# Mutational analysis of a nanobody designed against a bacterial histidine kinase

The target was a bacterial histidine kinase, represented by a sequence that may cover only one domain. The site addressed by the nanobody (VHH) combined nonpolar side chains on β-strands with neighbouring loops and helices.

Target sequence: MGCERSHPIFFVLYPLVSLHPIHELLMPHPYHLIVEGNPALIYATRGGSPQKILPILTPFLEKFWRERETFGEYADTPECLVAQLTVRFGFETAEDDFSNIRVGVRFHPEAQYLYWIGLNKDVQVWVPEESYRENPELGLKGCRQWSSS

Starting nanobody: EVQLLESGGGEVQPGGSLRLSCAASGFTLSSSAMSWYRQAPGKQREWVSTIYSGSYTDYAESVKGRFTISRDNAKNTLYLQMSSLRAEDTAVYYCAKSEYPLPYGYSVDDLDYWGQGTLVTVKP

Here is the predicted structure of the unmutated complex.
């Protein structure tokens, strides 16, 4: 699925059965998860707003760090975390459809949020600017840090 | 303003040991990944070691088992403990950091702040 053709126009008529914010249902919000110390970049094609991701990511990471402390430090922490994030977020993006998740080494220009996960347990949210979209290889240099108001 | 100042270089016999220091100001050392690079005469700067936020460290294959990167958060100082030194370790050593978080990077072009360097000479 990572090699699918571009879908610049895919008109899907969503059922309007609720007055909840429709923009969340219509906006894909592609995103990256990035773990310090590992070159792998997790990319997902939808569901990446901070309102959706942070309530899942934060308790997941708290549990991950607590378990590492309980069982002692492992030298492969960035690798283990990337693997566990891939499973956790691949499963949550669709029932049994893991095609939404890709793991590679390239920043995708369509990403709307980049989640930085530091080995000091820090979580930062970054938002692409025009320079990132023109040259995704800039990574976070082409983004601004998002802050919750 | 971010400033990095290396010290501790000098002349040493083969097999000897030396500890380099990098005094940091203008930021909290423990919140950033920090790296050591070196440049031998006539060669490009090459990556030596990185300490990431937290305690995770990584080393170039040529120095694994001989060099140890560490930091002292109370002194805001990065260290490189070098042992079993060889003639090919002769170089100017630099500490460096990026302005932005890097997931995994050894490219000189990704590093925004550099110290002045400290010379290590391993005698033949």
């Amino acid at each position: 699925m990572g090699c699918e053709r571009s879908h610049p126009i895919f008109f899907v008529l969503y059922p309007l059965v609720s007055l909840h914010p429709i923009h969340e249902l219509l906006m894909p919000h592609p995103y990256h998860l990035i773990v310090e110390g590992n070159p792998a970049l997790i990319y997902a094609t939808r569901g990446g707003s901070p309102q959706k991701i942070l309530p899942i990511l934060t308790p997941f990471l708290e549990k991950f760090w607590r378990e590492r402390e309980t069982f002692g430090e492992y030298a492969d922490t960035p690798e283990c975390l990337v693997a566990q994030l891939t499973v956790r977020f691949g499963f949550e993006t669709a029932e049994d459809d893991f095609s939404n998740i890709r793991v590679g080494v390239r920043f995708h220009p369509e990403a709307q949020y980049l989640y930085w996960i530091g080995l000091n347990k820090d979580v930062q949210v970054w938002v692409p600017e025009e320079s990132y979209r023109e040259n995704p290889e800039l990574g976070l240099k082409g983004c601004r840090q998002w802050s919750s108001s | 303003e971010v400033q990095l100042l290396e010290s501790g270089g000098g002349e040493v016999q083969p097999g000897g040991s030396l500890r380099l220091s990098c005094a940091a100001s203008g930021f909290t050392l423990s919140s950033s990944a920090m790296s050591w690079y070196r440049q031998a005469p006539g060669k490009q700067r090459e990556w030596v070691s990185t300490i990431y936020s937290g305690s995770y460290t990584d080393y170039a294959e040529s120095v694994k088992g001989r060099f140890t990167i560490s930091r002292d958060n109370a002194k805001n100082t990065l260290y490189l403990q070098m042992s079993s030194l060889r003639a090919e370790d002769t170089a100017v050593y630099y500490c460096a950091k990026s302005e932005y978080p890097l997931p995994y990077g050894y490219s000189v072009d990704d590093l925004d702040y550099w110290g002045q360097g400290t010379l290590v000479t391993v005698k033949p």

Residues were numbered sequentially along each chain, without an antibody numbering scheme. In the starting model, the nanobody's CDR2 loop lay against target Glu36, Gly37, Leu119 and Asn120. Its CDR3 loop reached from target Ile34 and the Gly37–Pro39 loop across Trp116 and Trp126 to Leu140 and Lys141.

Nothing was measured in the laboratory: every structure and outcome was a computed prediction. Each trial mutated the best design so far, termed the current lead, and was judged against it.

## 1. Gly54→Gln

Gly54 in CDR2, which only grazed target Leu119 and Asn120, was replaced by glutamine. Predicted binding was weakened relative to the current lead, and the mutation was dropped. Gln54 packed against both residues, but the nanobody's Ser53 lost a hydrogen bond to Asn120, suggesting that the added side chain disturbed its neighbour.

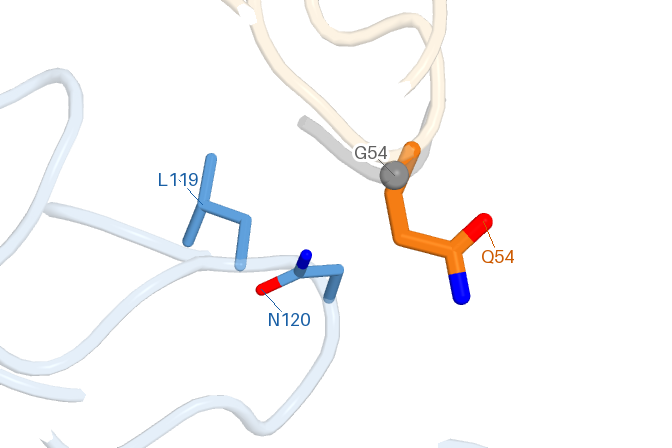
Gly54→Gln, with the old residue in gray, the new side chain in orange and target Leu119 and Asn120 in blue. The close-ups each come from a single predicted structure, whose polar contacts are dashed; the discussion ignores those that don't recur across predictions.

## 2. Gly54→Leu and Tyr100→Trp

Gly54, beside target Leu119 and Asn120, became leucine, while Tyr100 in CDR3, which rested on target Trp126, Leu140 and Lys141, became tryptophan. On this prediction, the pair would make binding far weaker, and it was discarded. The variant could not be placed reliably on the target. Both mutations added bulk, but their effects could not be separated.

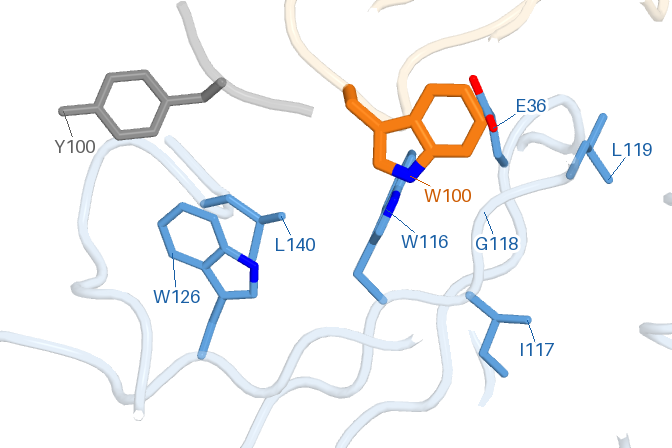
Tyr100→Trp, with the variant laid onto the earlier pose near target Trp116, Leu119, Trp126 and Leu140.

## 3. Ser31→Tyr

Ser31 in CDR1, in marginal contact with target Asn120, was changed to tyrosine. The mutant was predicted to be affinity-reducing and was not kept. Tyr31 found no stable partner, and the nanobody's Tyr100 lost its packing against target Leu140. The larger ring may have shifted the interface while contributing nothing itself.

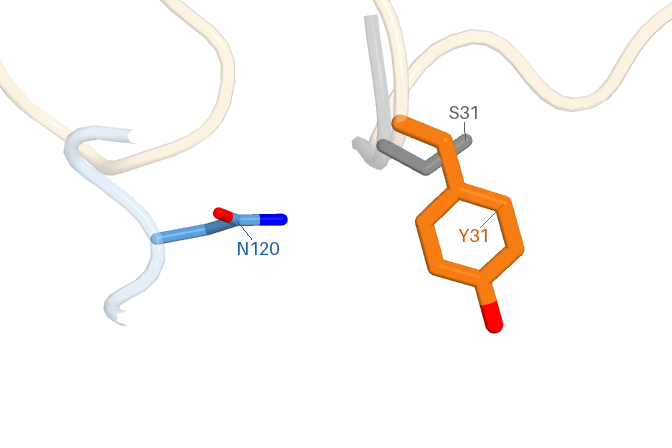
Ser31→Tyr beside target Asn120.

## 4. Tyr52→Glu

Glutamate replaced Tyr52 in CDR2, which lay against target Glu36, Gly37 and Leu119. Set against the current lead, this variant was modelled as a far weaker binder and was rejected. No dependable pose emerged. The mutation probably both removed useful aromatic packing and brought a negative charge close to Glu36.

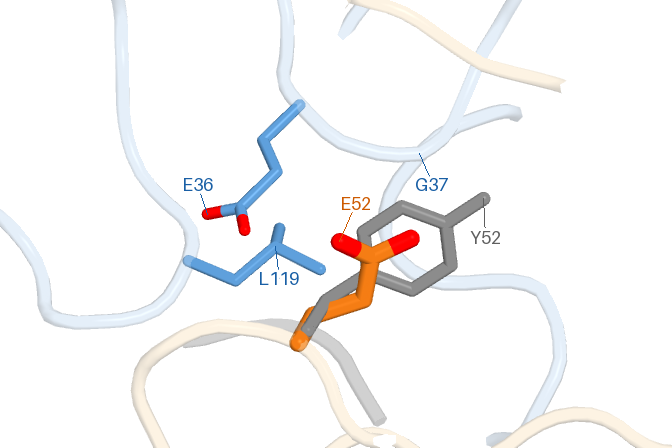
Tyr52→Glu with target Glu36, Gly37 and Leu119.

## 5. Gly105→Pro

Gly105 in CDR3, which had no persistent target contact, became proline. Predicted binding improved, and the variant became the current lead. Pro105 likewise made no stable contact, but the adjacent Tyr106 now packed against target Pro39 and hydrogen-bonded to its backbone. Proline restricts backbone rotation, so it may have helped by holding CDR3 in a suitable shape.

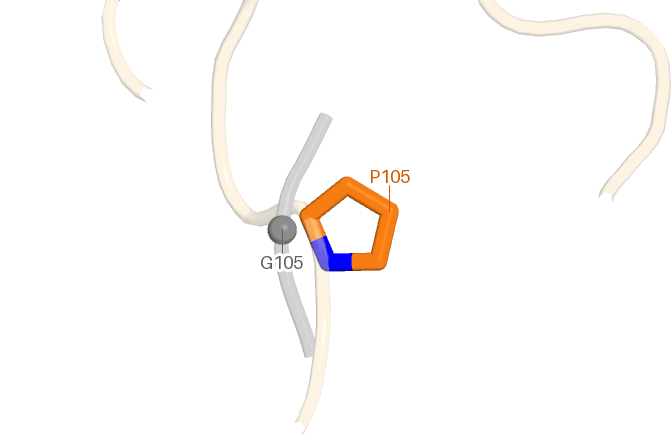
Gly105→Pro, with no target residue near enough to be drawn.

## 6. Pro101→Phe and Pro103→Tyr

In CDR3, Pro101 became phenylalanine and Pro103 became tyrosine. Pro101 had contacted target Trp116, Trp126 and Leu140, while Pro103 had packed against Ile34 and Trp116 and formed backbone hydrogen bonds with Gly37 and Asn38. On this prediction, the mutations would make binding much weaker, so both prolines stayed. The bound arrangement became uncertain. The aromatic rings may have been too large, or the loop too flexible, although neither mutation could be blamed individually.

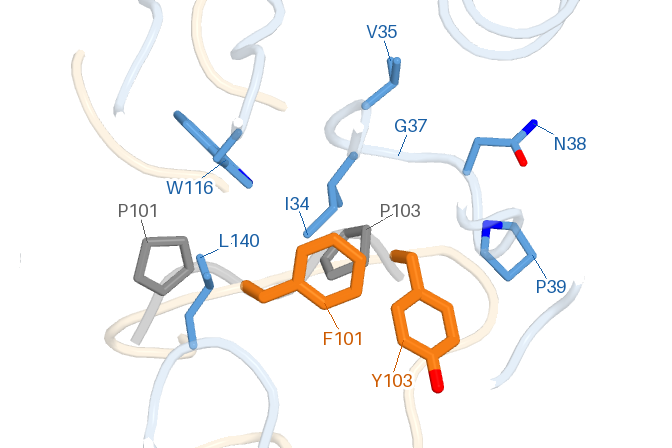
Pro101→Phe and Pro103→Tyr near target Ile34, Gly37, Asn38, Trp116 and Leu140.

## 7. Ser53→Asp

Ser53 in CDR2, which hydrogen-bonded to target Glu36, Asn120 and the backbone of Leu119 and Asn120, was changed to aspartate. The prediction classed the mutant as strongly affinity-reducing, and it was discarded. Asp53 still touched Asn120, but the hydrogen bonds were gone and its carboxylate lay near that of Glu36. Charge repulsion probably compounded the loss of the hydroxyl donor.

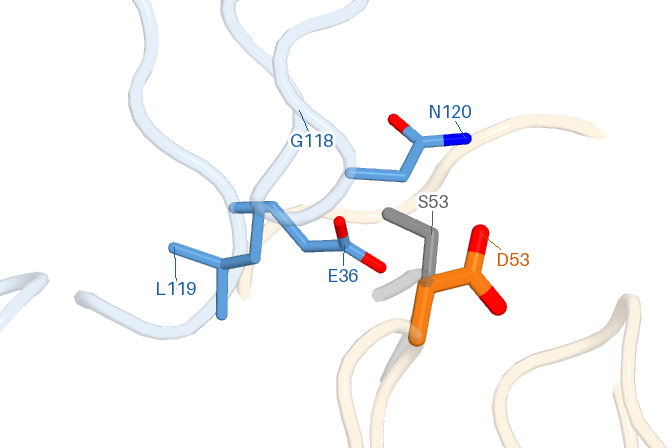
Ser53→Asp among target Glu36, Gly118, Leu119 and Asn120.

## 8. Gly54→Glu

Gly54, lightly touching target Leu119 and Asn120, was replaced by glutamate. Compared with the current lead, the variant was predicted to be a far weaker binder and was dropped. Glu54 had no stable partner. Although the nanobody's Ser55 gained contact with target Tyr74, Ser53 lost its hydrogen bonds to Glu36 and the Leu119 backbone. As with glutamine, replacing glycine appeared to disturb the geometry that positioned Ser53.

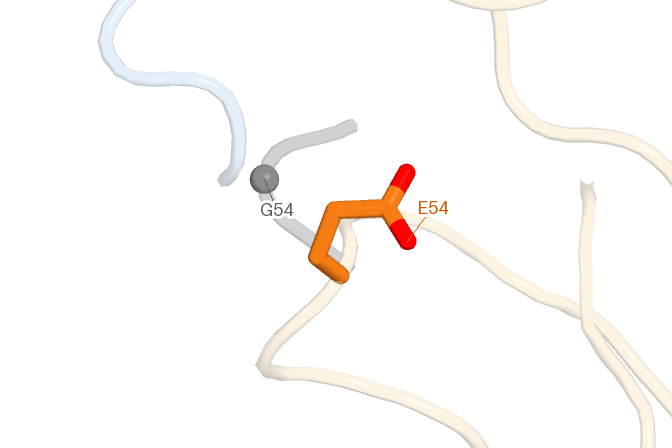
Gly54→Glu, with the earlier nanobody laid onto the new pose and no target residue close enough to be drawn.

## 9. Leu102→Ile

Leu102 in CDR3, which brushed target Trp116, became isoleucine. Computed binding improved, and the mutation joined Pro105 in the current lead. Ile102 touched Trp116 just as lightly, while Tyr56 in CDR2 gained packing against target Tyr74. The local contacts did not explain the gain, although a β-branched side chain might have steadied the loop.

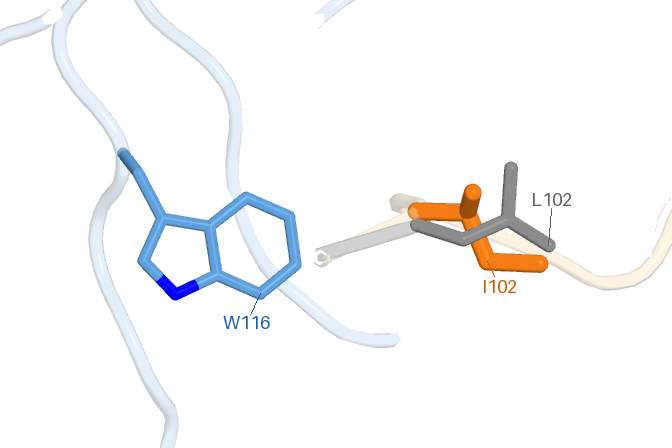
Leu102→Ile beside target Trp116.

## 10. Ile102→Tyr and Pro103→Leu

Ile102, at the edge of target Trp116, became tyrosine, and Pro103, which engaged target Ile34, Trp116 and the Gly37–Asn38 backbone, became leucine. On this prediction, the pair would make binding far weaker, and neither was retained. Tyr102 only skimmed Glu36, Gly37 and Trp116, while Leu103 kept just the Ile34 contact. The nanobody's Tyr106 also lost its hold on target Pro39. These losses suggested a displaced CDR3 backbone, to which either mutation could have contributed.

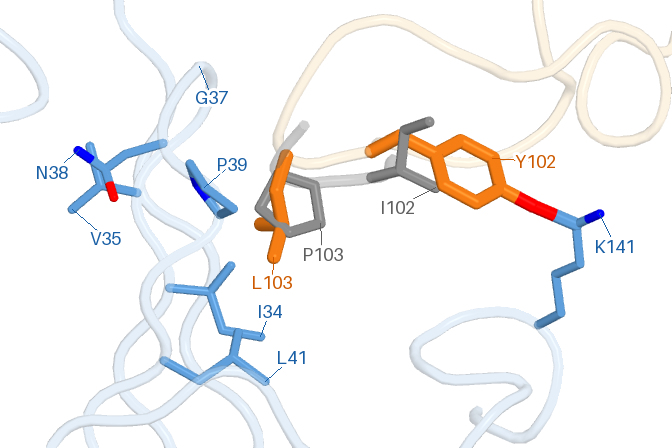
Ile102→Tyr and Pro103→Leu near target Ile34, Gly37, Asn38 and Pro39.

## 11. Asp58→Glu and Tyr104→Val

Asp58 in CDR2, which lacked a stable target contact, became glutamate, and Tyr104 in CDR3, which lay on target Asn38 and Pro39, became valine. The double mutant was predicted to be affinity-enhancing and became the current lead. Val104 packed against Gly37 as well as Asn38 and Pro39, and Glu58 just reached Gly37. Meanwhile, the nanobody's Pro103 lost contact with target Trp116, as did Tyr106 with target Pro39. Compact valine may have fitted the target loop more closely, but neither mutation was tested alone.

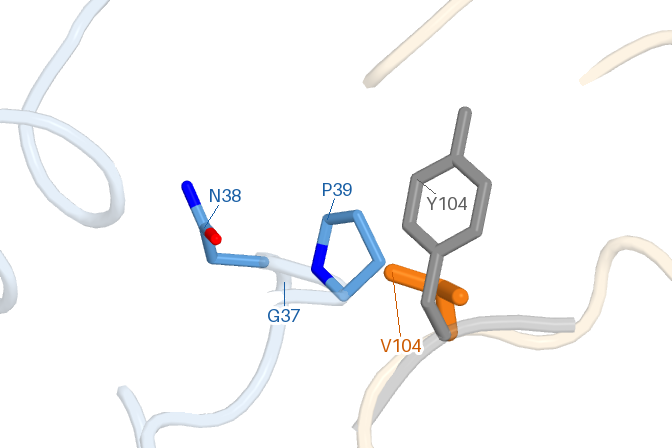
Tyr104→Val against target Gly37, Asn38 and Pro39.

## 12. Val104→Asn

Asparagine replaced Val104, which covered target Gly37, Asn38 and Pro39. Set against the current lead, the variant was a weaker predicted binder, so valine stayed. Asn104 hydrogen-bonded to the Gly37 backbone and the nanobody's Pro103 regained target Trp116, but packing against Pro39 was lost. The new bond probably did not repay the lost nonpolar contact and the cost of removing water from an amide.

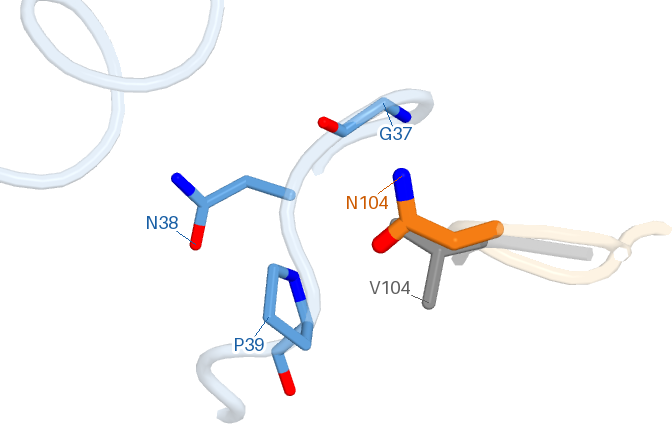
Val104→Asn against target Gly37, Asn38 and Pro39.

## 13. Pro103→Lys

Pro103, which now touched target Ile34 and formed a backbone hydrogen bond with Gly37, became lysine. Modelled binding was weakened relative to the current lead, and the mutation was rejected. Lys103 preserved those interactions, reached target Pro39, Leu41 and Phe107, and hydrogen-bonded to the Pro39 backbone. The wider contact may have been outweighed by lost rigidity and by a charge placed in nonpolar surroundings.

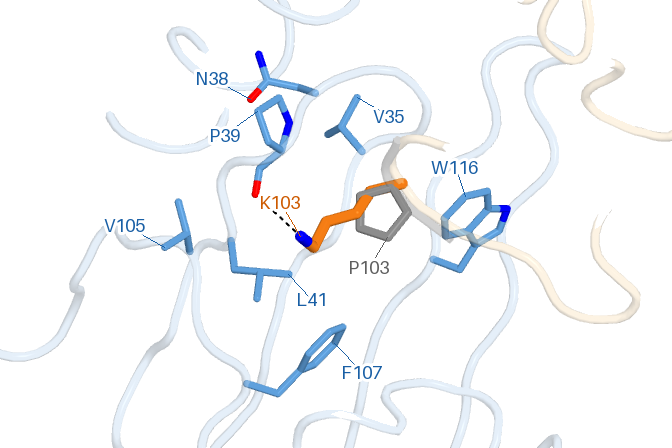
Pro103→Lys near target Pro39, Leu41, Phe107 and Trp116.

## 14. Ser53→Phe

Ser53, still hydrogen-bonded to target Glu36, Leu119 and Asn120, was replaced by phenylalanine. On this prediction, the mutation would make binding weaker, and it was not kept. Phe53 retained only packing against Asn120, which apparently could not substitute for the polar network.

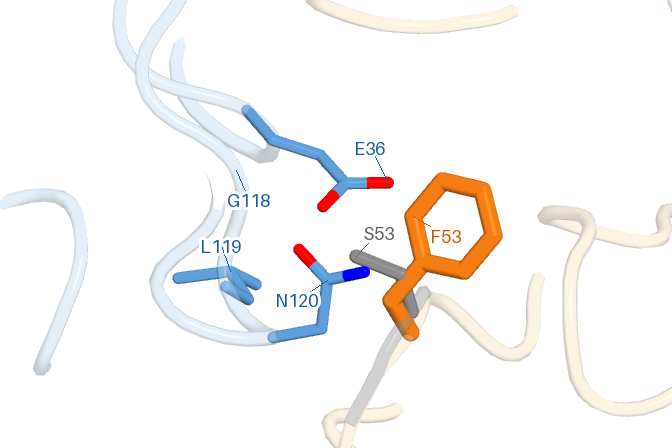
Ser53→Phe among target Glu36, Gly118, Leu119 and Asn120.

## 15. Ser53→Tyr

The same serine, with the same target partners, was changed to tyrosine. The computed classification was affinity-reducing, and serine remained. Tyr53 lay against target Leu119 and Asn120 without hydrogen-bonding to them. Its hydroxyl was presumably too far from the backbone to take the place of serine's.

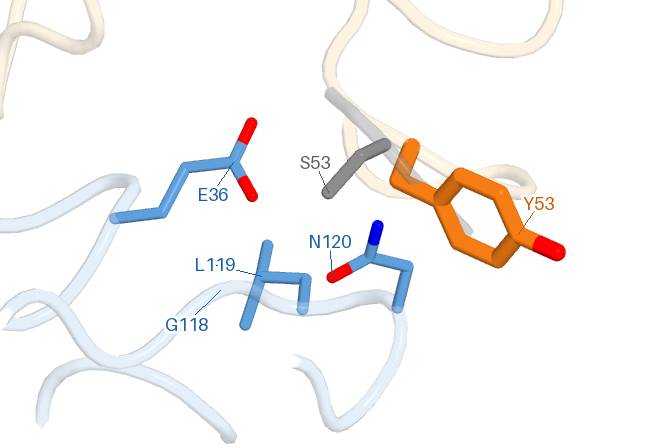
Ser53→Tyr among target Glu36, Gly118, Leu119 and Asn120.

## 16. Ala33→Ser

Ala33 in CDR1, in faint contact with target Glu36, became serine. The variant was predicted to bind about as well as the current lead, which was left unchanged. Ser33 made the same faint contact, and its hydroxyl gained no hydrogen bond to the target.

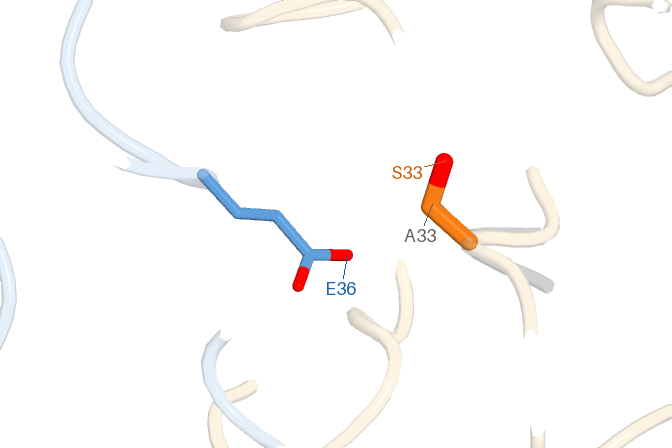
Ala33→Ser beside target Glu36.

## 17. Pro103→Gly

Glycine replaced Pro103, which rested on target Ile34 and bonded to the Gly37 backbone. Predicted binding was weakened relative to the current lead, and proline was retained. Gly103 kept the hydrogen bond but lost the packing. Together with the lysine result, this suggested that proline supplied both a compact nonpolar surface and backbone restraint.

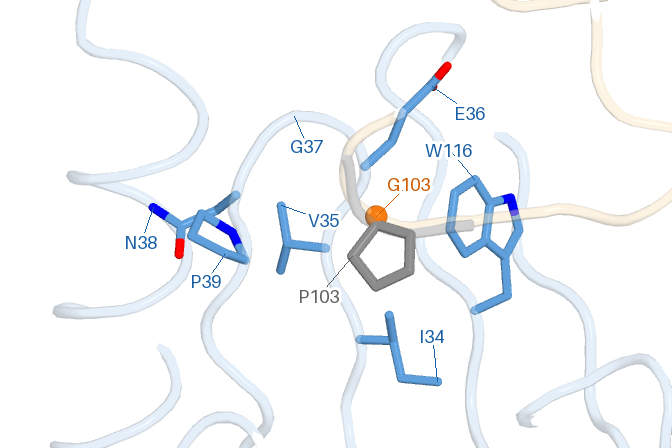
Pro103→Gly near target Ile34, Gly37, Asn38 and Trp116.

## The final design

The best design was the variant from trial 11, which carried Asp58→Glu, Leu102→Ile, Tyr104→Val and Gly105→Pro. It was predicted to bind far better than the starting nanobody, and its interface was modelled with confidence.

Final nanobody: EVQLLESGGGEVQPGGSLRLSCAASGFTLSSSAMSWYRQAPGKQREWVSTIYSGSYTEYAESVKGRFTISRDNAKNTLYLQMSSLRAEDTAVYYCAKSEYPIPVPYSVDDLDYWGQGTLVTVKP

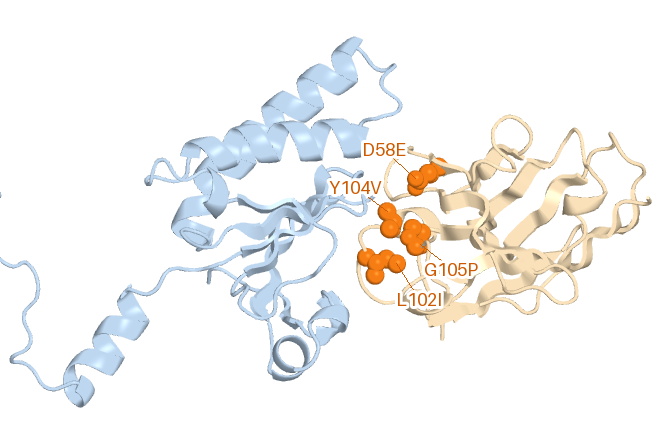
The final complex, with the target in pale blue, the nanobody in pale orange and the side chains that differ from the start as orange spheres.

## What the target wants from a binder

In CDR2, the predictions favoured aromatic Tyr52 against target Glu36, Gly37 and Leu119, followed by a small hydrogen-bond donor, Ser53, bridging Glu36 and the Leu119–Asn120 loop. Glycine was preferred at position 54, probably because it preserved that bridge. The nanobody's Tyr56 finally packed against target Trp65, Thr77 and Leu119, but was never varied.

In CDR3, Tyr100 and Pro101 covered the target surface formed by Trp116, Trp126, Leu140 and Lys141, although each was mutated only as part of a pair. The predictions favoured proline at 103, against target Ile34 and Gly37, and nonpolar valine over asparagine at 104, against Gly37–Pro39. The gain that accompanied Val104 could not be separated from that of Glu58. Ile102 and Pro105 helped with little or no direct contact, plausibly by shaping the loop.

The predictions disfavoured acidic residues at nanobody positions 52 to 54, aromatic replacements at 31 and 53, and loss of Pro103. Overall, they favoured an intact Ser53 network and compact, conformationally restricted CDR3 residues over longer side chains that merely touched more of the target.